Editing a minibinder against a Pyrodictiaceae methyltransferase

The target is a class I SAM-dependent methyltransferase from Pyrodictiaceae.

Target sequence: MIAFTITTFLTTTCSTGWCQDFLKDSRSIIAYYNELSKDYDRLYAREQLDKYTILFRAAYVDIEHANILVDLGCGTGLLLEYLQVVSGRANTIYYLCIDFSLGMISRAVEKHRSRKLYYVDYVVADINSIPLRKCVGNVVFVMVSVLRQGEEGVVLRLKEAYSSSTLVVGLLVGEKNKVCPKLGSCKFVGKVGYECLYVC

Starting binder: MIEDLLFDGDKPKIVRPLPDPDKPGVQIYAKIRHHPDGSKTIHVIRRDEDGNVTVLEKTLPPGDDTLEEEVEKLVEEIKKL

A model of the two together, with the target as the first chain:
């Protein structure tokens, strides 16, 4: 179902190279989802793929021009796997995985160990004290499944520190919240499960 | 150029306080570079209150599964200066 939904979604909205890459590798997407459906942790990854699809479609122009993709609170690095499945750019974009959990970072590195990776770094650090200096170039920050409602201040601090960057952000809301809150000047682009999705 | 995303890149540079977008203090973080041949380079970086940077480095061969243990060892070492 999700793999079929993703394929249909790309077909009905394809007017860009992003969609063409996705269509060329649709069998890989289906195989990936079939593998994910075999256990509980893989069902979580399916939901994350839906979030990434919505966000990257909404921020297509920024991502197409990005040289650097910073995954804040990356966990086990599922976003890199998404990029490798849906985009030929996975080997040309610098992917930076930042998480405060050494355990999560270690699982990401182990999970990716058999892949031929270029331009990939993993950083164990607190996202509230990110050890990044200002970058020259086009940077997209991704922060999905990290922030809860009430933690919007993190988005403001990132925009202040990296004012020329695009932020791709999720905000986890309570199960009783039916309406996604406004997030500063960010554009609401969709909701998956209990996470409201924004592009800033 | 890409290696310059972090405060001082991959190698130690004890020079002078660096600009900090946030309040400086003792900061310890780890950076793991995954190389195309499957090897991994660990840098554990400590920035003290004066902005001095100390870096410990270790490279693990392809297929090594001791990353978490080795990072913890380097973090313990760098805490001692």
């Amino acid at each position: 179902m999700i793999a079929f939904t993703i394929t249909t979604f790309l077909t009905t909205t394809c007017s860009t190279g992003w969609c063409q890459d996705f269509l060329k590798d649709s069998r890989s997407i289906i195989a990936y989802y079939n593998e994910l459906s075999k256990d509980y942790d893989r069902l979580y990854a399916r939901e994350q793929l839906d979030k990434y699809t919505i966000l990257f479609r909404a921020a297509y122009v920024d991502i197409e021009h990005a040289n650097i993709l910073v995954d804040l609170g990356c966990g086990t690095g599922l976003l890199l796997e998404y990029l490798q499945v849906v985009s030929g750019r996975a080997n040309t974009i610098y992917y930076l995985c930042i998480d405060f959990s050494l355990g999560m970072i270690s699982r990401a590195v182990e999970k990716h160990r058999s892949r031929k990776l270029y331009y990939v770094d993993y950083v164990v650090a607190d996202i509230n004290s990110i050890p990044l200096r200002k970058c020259v170039g086009n940077v997209v920050f991704v922060m999905v499944s990290v922030l809860r409602q009430g933690e919007e201040g993190v988005v403001l601090r990132l925009k202040e520190a990296y004012s020329s960057s695009t932020l791709v952000v999720g905000l986890l809301v309570g199960e009783k919240n039916k309406v996604c809150p406004k997030l500063g000047s960010c554009k609401f682009v969709g909701k998956v499960g209990y996470e409201c999705l924004y592009v800033c | 150029m890409i290696e310059d995303l972090l405060f001082d890149g991959d190698k130690p540079k004890i020079v002078r306080p660096l600009p900090d977008p946030d309040k400086p203090g003792v900061q310890i973080y780890a950076k793991i570079r995954h190389h195309p041949d499957g090897s991994k380079t660990i840098h554990v970086i400590r920035r003290d209150e004066d902005g001095n940077v100390t870096v410990l480095e270790k490279t693990l061969p392809p297929g090594d599964d001791t990353l978490e243990e080795e990072v913890e060892k380097l973090v313990e070492e760098i805490k001692k200066l």

All structures and binding effects here come from computation rather than measurement.

Relative to the starting design, is the Gln27Met, Glu68Asp variant predicted to bind more tightly or more loosely? Far more loosely, and it is set aside. Binder Gln27 hydrogen-bonds to target Ser129, while helical Glu68 rests against target Leu102 and Ser106. Methionine cannot keep that bond, and the shorter aspartate may not reach Leu102. The variant has no reliable modelled placement, so either explanation is an inference.

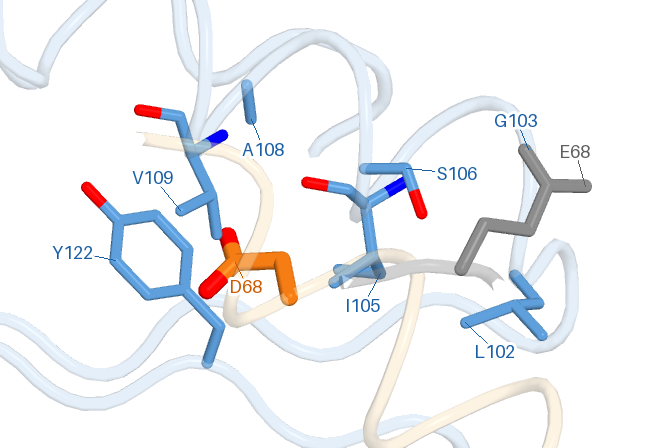
Glu68Asp is overlaid on the earlier pose near target Leu102 and Ser106, with the old side chain gray, the new one orange and target residues blue. Dashes in these pictures mark polar contacts in a single prediction; the text counts only contacts that most of the models share.

Compare the Leu6Ser, Val71Phe variant with the working design: which is predicted to bind more tightly? The working design, by a wide margin. Binder loop residue Leu6 covers target Val123 and Pro131, and helical Val71 meets target Leu102. Serine may give up nonpolar contact, or phenylalanine may crowd Leu102; without a dependable pose, the cause stays open.

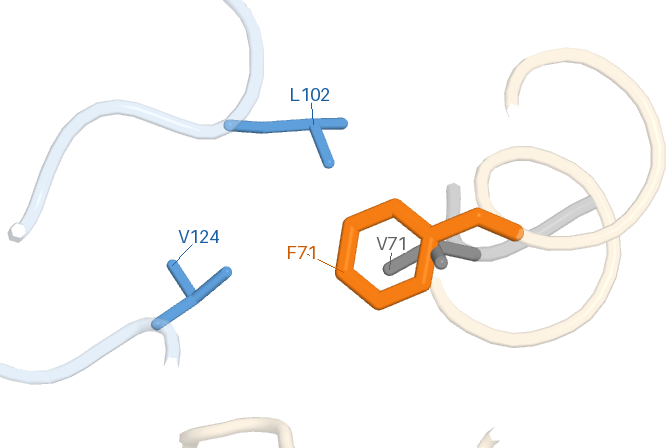
Val71Phe is shown with target Leu102 and Val124.

Do Ala30Leu and Ile32Val hurt predicted binding? Yes, severely, leaving no credible complex. Both positions lie on the binder's first strand, which pairs with a target strand: Ala30 with target Val124 and Ile32 with Tyr122, through backbone hydrogen bonds and side-chain contact. Extra bulk at 30 could pry the strands apart, while less at 32 could leave a gap.

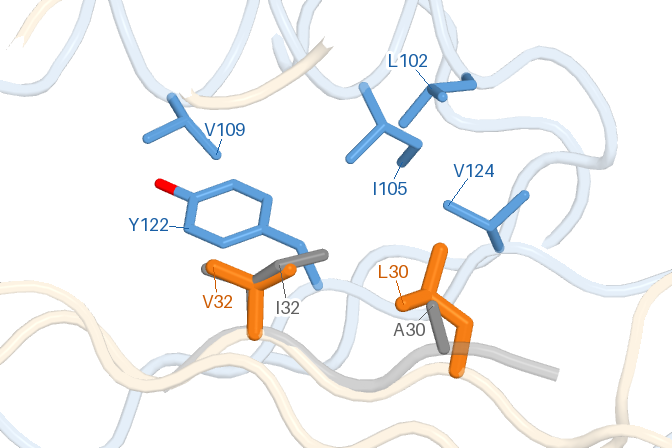
Ala30Leu and Ile32Val are overlaid on the earlier pose near target Tyr122 and Val124.

With Leu5Tyr and Leu67Lys, is modelled binding tighter or looser? Much looser, with no trustworthy pose. Binder loop residue Leu5 nestles among target Ile68, Tyr94 and Leu132, and helical Leu67 leans on target Val109. A larger ring and a charged side chain may each fit these nonpolar surroundings poorly.

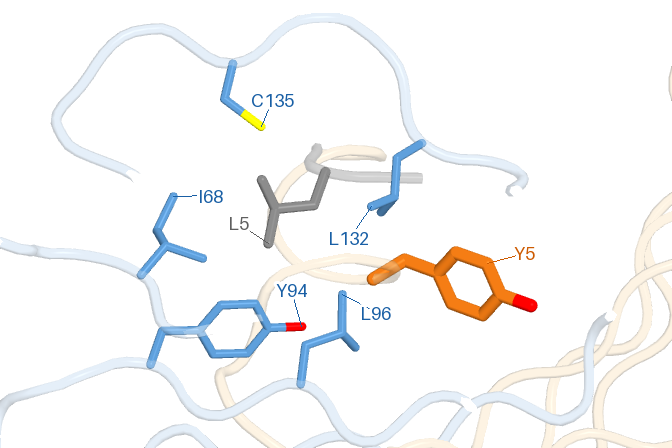
Leu5Tyr is overlaid on the earlier pose near target Ile68, Tyr94 and Leu132.

Which is expected to bind more tightly, the Lys40Arg, Glu68Gln variant or the working design? Neither; they look equivalent, and the working design stays. On the binder's second strand, Arg40 touches target Val109 as lysine does. Gln68 keeps target Leu102 but loses Ser106, and the pose shifts, loosening the binder's N-terminal contacts. Position 68 apparently can do without its charge when its length is kept.

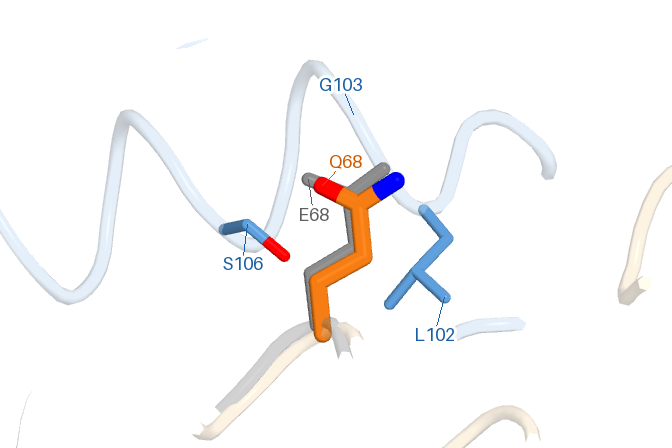
Glu68Gln is shown with target Leu102, Gly103 and Ser106.

Is predicted binding hurt by Leu6Phe and Leu18Phe? No, it improves, and both edits enter the working design. The binder adopts a different pose, with position 6 leaving target Val123 and Pro131 for Ile127, Asn128 and Val154. Loop position 18, previously without a lasting contact, now lays its ring against target Val124. Added nonpolar contact plausibly helps, though neither edit is tested alone.

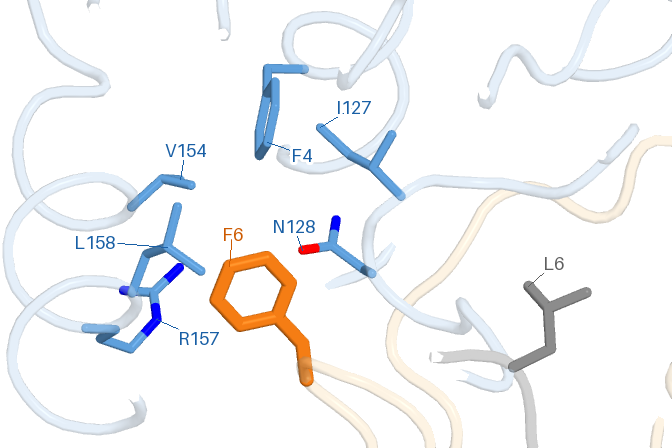
Leu6Phe is shown near target Ile127, Asn128 and Val154, with the old binder overlaid on the new pose.

Does the Ile2Leu, Phe6Leu variant come out tighter or looser in the prediction? Neither; it roughly matches the working design and is not kept. Binder position 2 moves from target Pro131 to Tyr94, and Leu6 only grazes Val123 and Pro131. In the shifted pose, binder Pro12 gains target Asn128, while binder Lys31 loses its salt bridge to Asp121. Phe6 looks dispensable, which hints that Phe18 matters more.

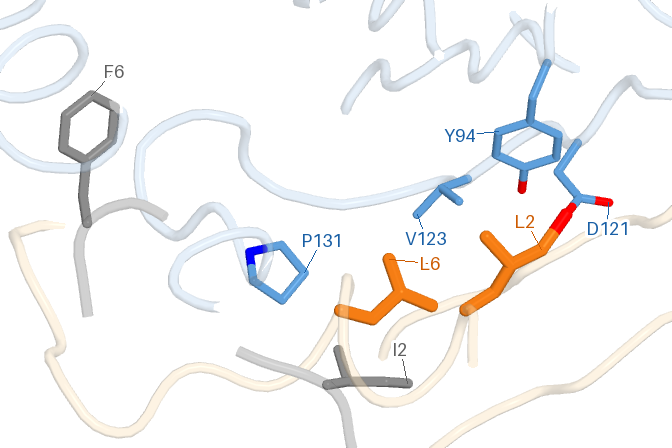
Ile2Leu and Phe6Leu are shown near target Tyr94, Val123 and Pro131, with the old binder overlaid on the new pose.

Between the Lys31Asp, Arg33Lys variant and the working design, which is the tighter predicted binder? The working design, by far; the variant finds no convincing placement. From the binder's first strand, Lys31 and Arg33 both form salt bridges with target Asp121. Aspartate at 31 would face a like charge, the likelier problem, although lysine at 33 also gives up arginine's broader hydrogen bonding.

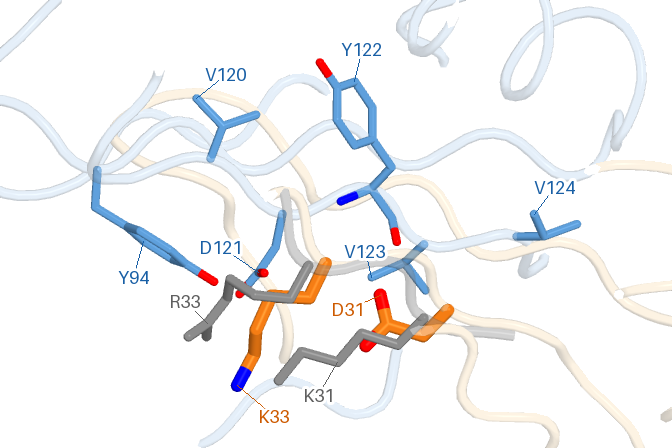
Lys31Asp and Arg33Lys are overlaid on the earlier pose near target Asp121 and Val123.

Do Glu3Ser and Asp65Asn weaken modelled binding? No, they strengthen it, and both are carried forward. As the pose shifts, binder loop position 3 trades a glancing contact with target Ile130 for one with Arg148. Asn65, in another loop, brushes target Glu110 just as aspartate does. Removing a negative charge there might ease repulsion, but such faint contacts explain little.

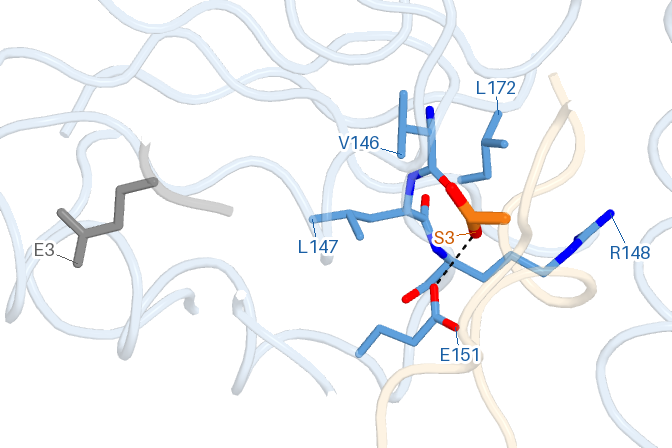
Glu3Ser is shown near target Arg148 and Glu151, with the old binder overlaid on the new pose.

Is the His34Tyr, Asn65Asp variant expected to be tighter or looser than the working design? Looser, so it is dropped. Binder His34, on the first strand, hydrogen-bonds to the backbone of target His112, touches Leu117 and pairs its own backbone with Val120. Tyrosine keeps Leu117 and contacts and hydrogen-bonds to Arg113, but loses the His112 and Val120 bonds. Asp65 loses its faint contact with target Glu110. The larger ring may disturb strand pairing, and the restored charge may contribute.

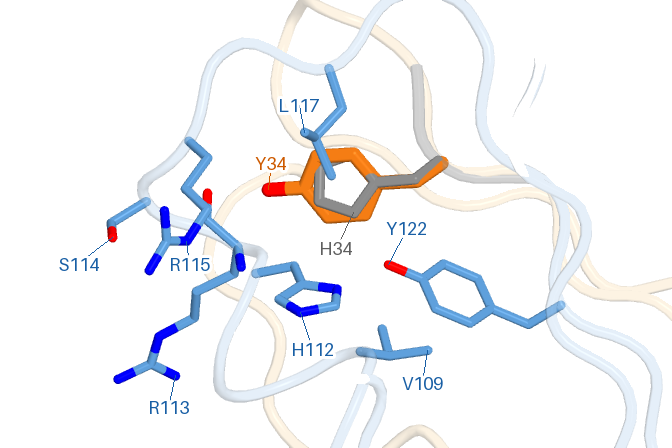
His34Tyr is shown with target His112, Arg113 and Leu117.

Which does the prediction favor, the Pro12Gln, His34Phe variant or the working design? The working design. Binder loop position 12 loses its contact with target Asn128, as does neighboring Lys13. Phe34 rests only on target Arg113, giving up all of histidine's partners. New contacts in the shifted pose, including binder Gln27 with target Ser129, do not make up the difference. Again a large ring may fit poorly at 34, though the proline edit could share the cost.

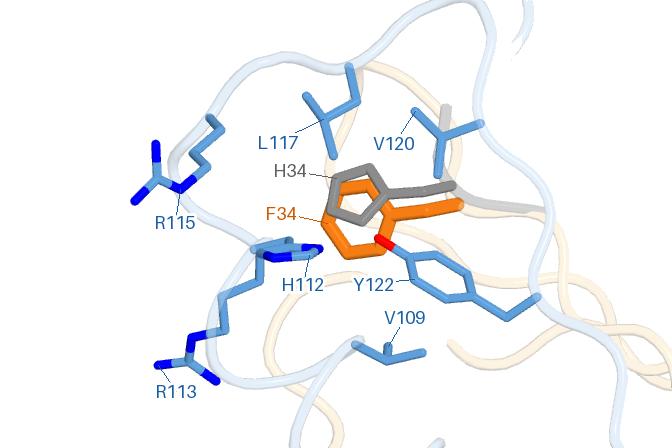
His34Phe is shown with target His112, Arg113, Leu117 and Val120.

Do Pro17Phe and His34Leu harm predicted binding? Yes, greatly, and no reliable pose emerges. Binder Pro17 sits in a loop against target Phe100, Val124 and Ala125, and phenylalanine would add both bulk and backbone freedom. Leucine at 34 cannot make histidine's side-chain bond to target His112. This step alone cannot separate the two.

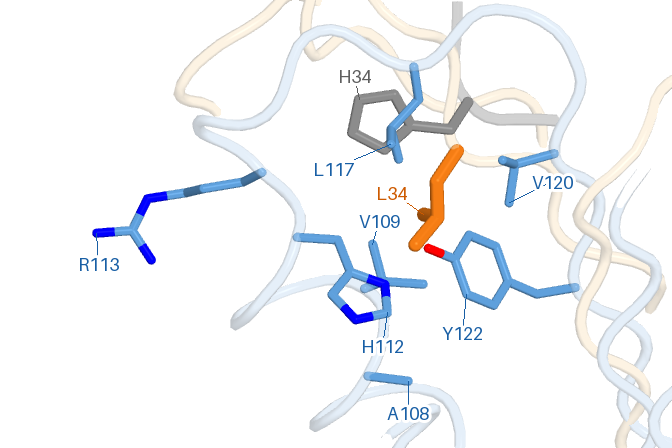
His34Leu is overlaid on the earlier pose near target His112, Leu117 and Val120.

Is the His34Leu, Gly63Asp variant a tighter or looser binder in the model? Tighter, and it becomes the working design. Leu34 exchanges histidine's hydrogen bonds for close contact with target His112, Arg113, Val120 and Tyr122. Loop position 63 only skims target Arg113, before and after. The pose shifts: binder Arg33 bonds to the backbone of target Val120 and binder Pro36 gains Lys116 and Leu117, while binder Phe18 and Ile32 lose side-chain contact with Leu102 and Tyr122, respectively. Branched leucine seems to fit where large rings do not, which points to Pro17Phe as the previous step's problem.

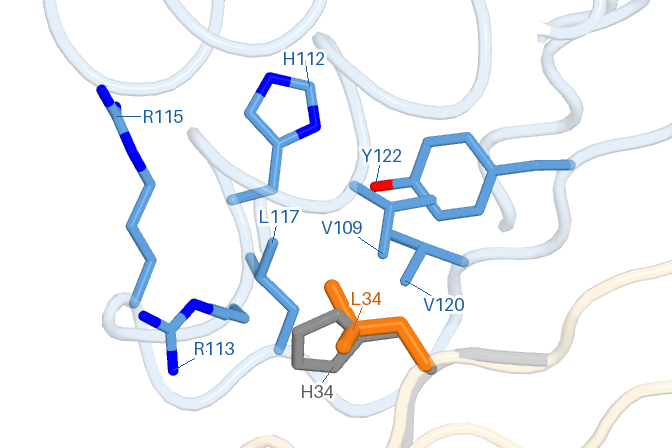
His34Leu is shown with target His112, Arg113, Val120 and Tyr122.

Compare the Pro17Glu, Tyr29Arg variant with the working design: which has the higher predicted affinity? The working design, by a long way; the variant cannot be placed with any certainty. Binder Pro17 meets target Phe100, Val124 and Ala125, and first-strand Tyr29 also covers Ala125. Both edits bring charge to a nonpolar patch, and losing proline's compact, rigid ring may again matter.

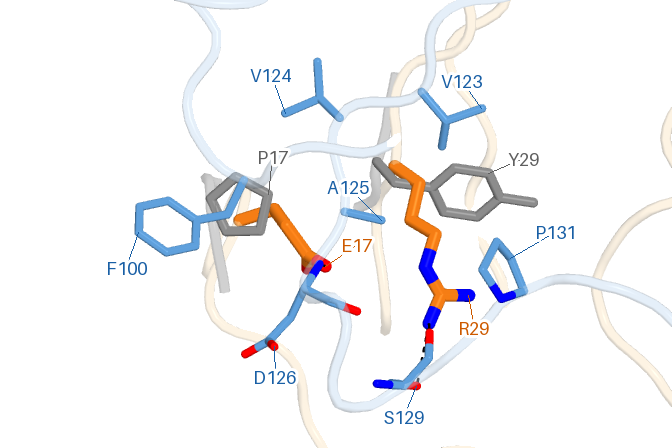
Pro17Glu and Tyr29Arg are shown with target Phe100, Val124 and Ala125.

Do Met1Ser and Asp63Ser hurt computed binding? No, it is essentially unchanged, and the working design stays. The binder's first residue loses a marginal contact with target Leu172, Ser63 still skims target Arg113, and binder Phe6 settles against Ile127 and Asn128 as the pose shifts. The charge at 63 seems unnecessary, making Leu34 the likelier source of the earlier gain.

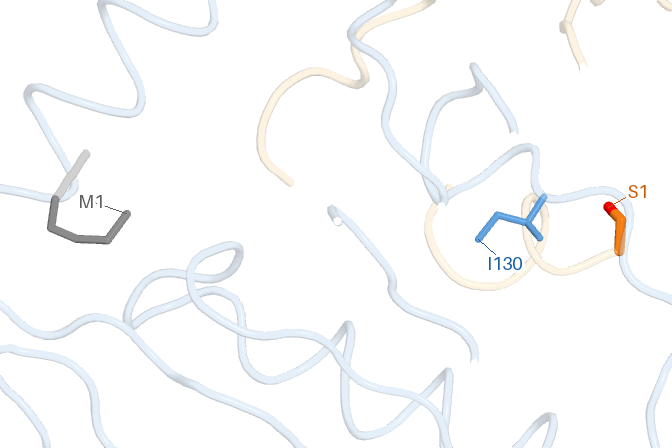
Met1Ser is shown near target Ile130, with the old binder overlaid on the new pose.

The best design overall carries Glu3Ser, Leu6Phe, Leu18Phe, His34Leu, Gly63Asp and Asp65Asn. It is predicted to bind far better than the start, with a confidently modelled interface.

Final binder: MISDLFFDGDKPKIVRPFPDPDKPGVQIYAKIRLHPDGSKTIHVIRRDEDGNVTVLEKTLPPDDNTLEEEVEKLVEEIKKL

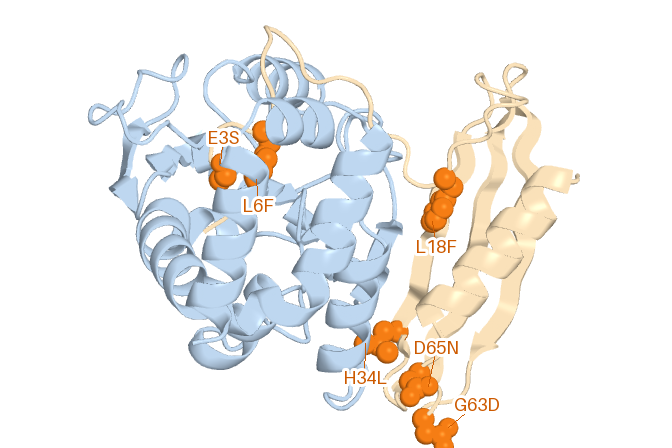
The final complex shows the target in pale blue, the binder in pale orange and the changed side chains as orange spheres.

The predictions favor a binder strand paired with target Tyr122 and Val124, with small Ala30 and branched Ile32 retained, and positive side chains at binder positions 31 and 33 facing target Asp121. They favor leucine at binder position 34, among target His112, Arg113, Val120 and Tyr122. Binder Pro17, Phe18 and Tyr29 supply nonpolar rings for the patch formed by target Phe100, Val124 and Ala125. Against the target helix bearing Leu102, Ser106 and Val109, the favored binder keeps nonpolar Leu67 and Val71 and long side chains at 40 and 68. Its N-terminus and position 63 appear more forgiving.

Because every step pairs two edits, the cautions are inferences too. The predictions argue against replacing binder Pro17, putting a large aromatic ring at 34, adding bulk at 30 or 71, placing negative charge opposite target Asp121, and bringing new charges onto the target's nonpolar patches.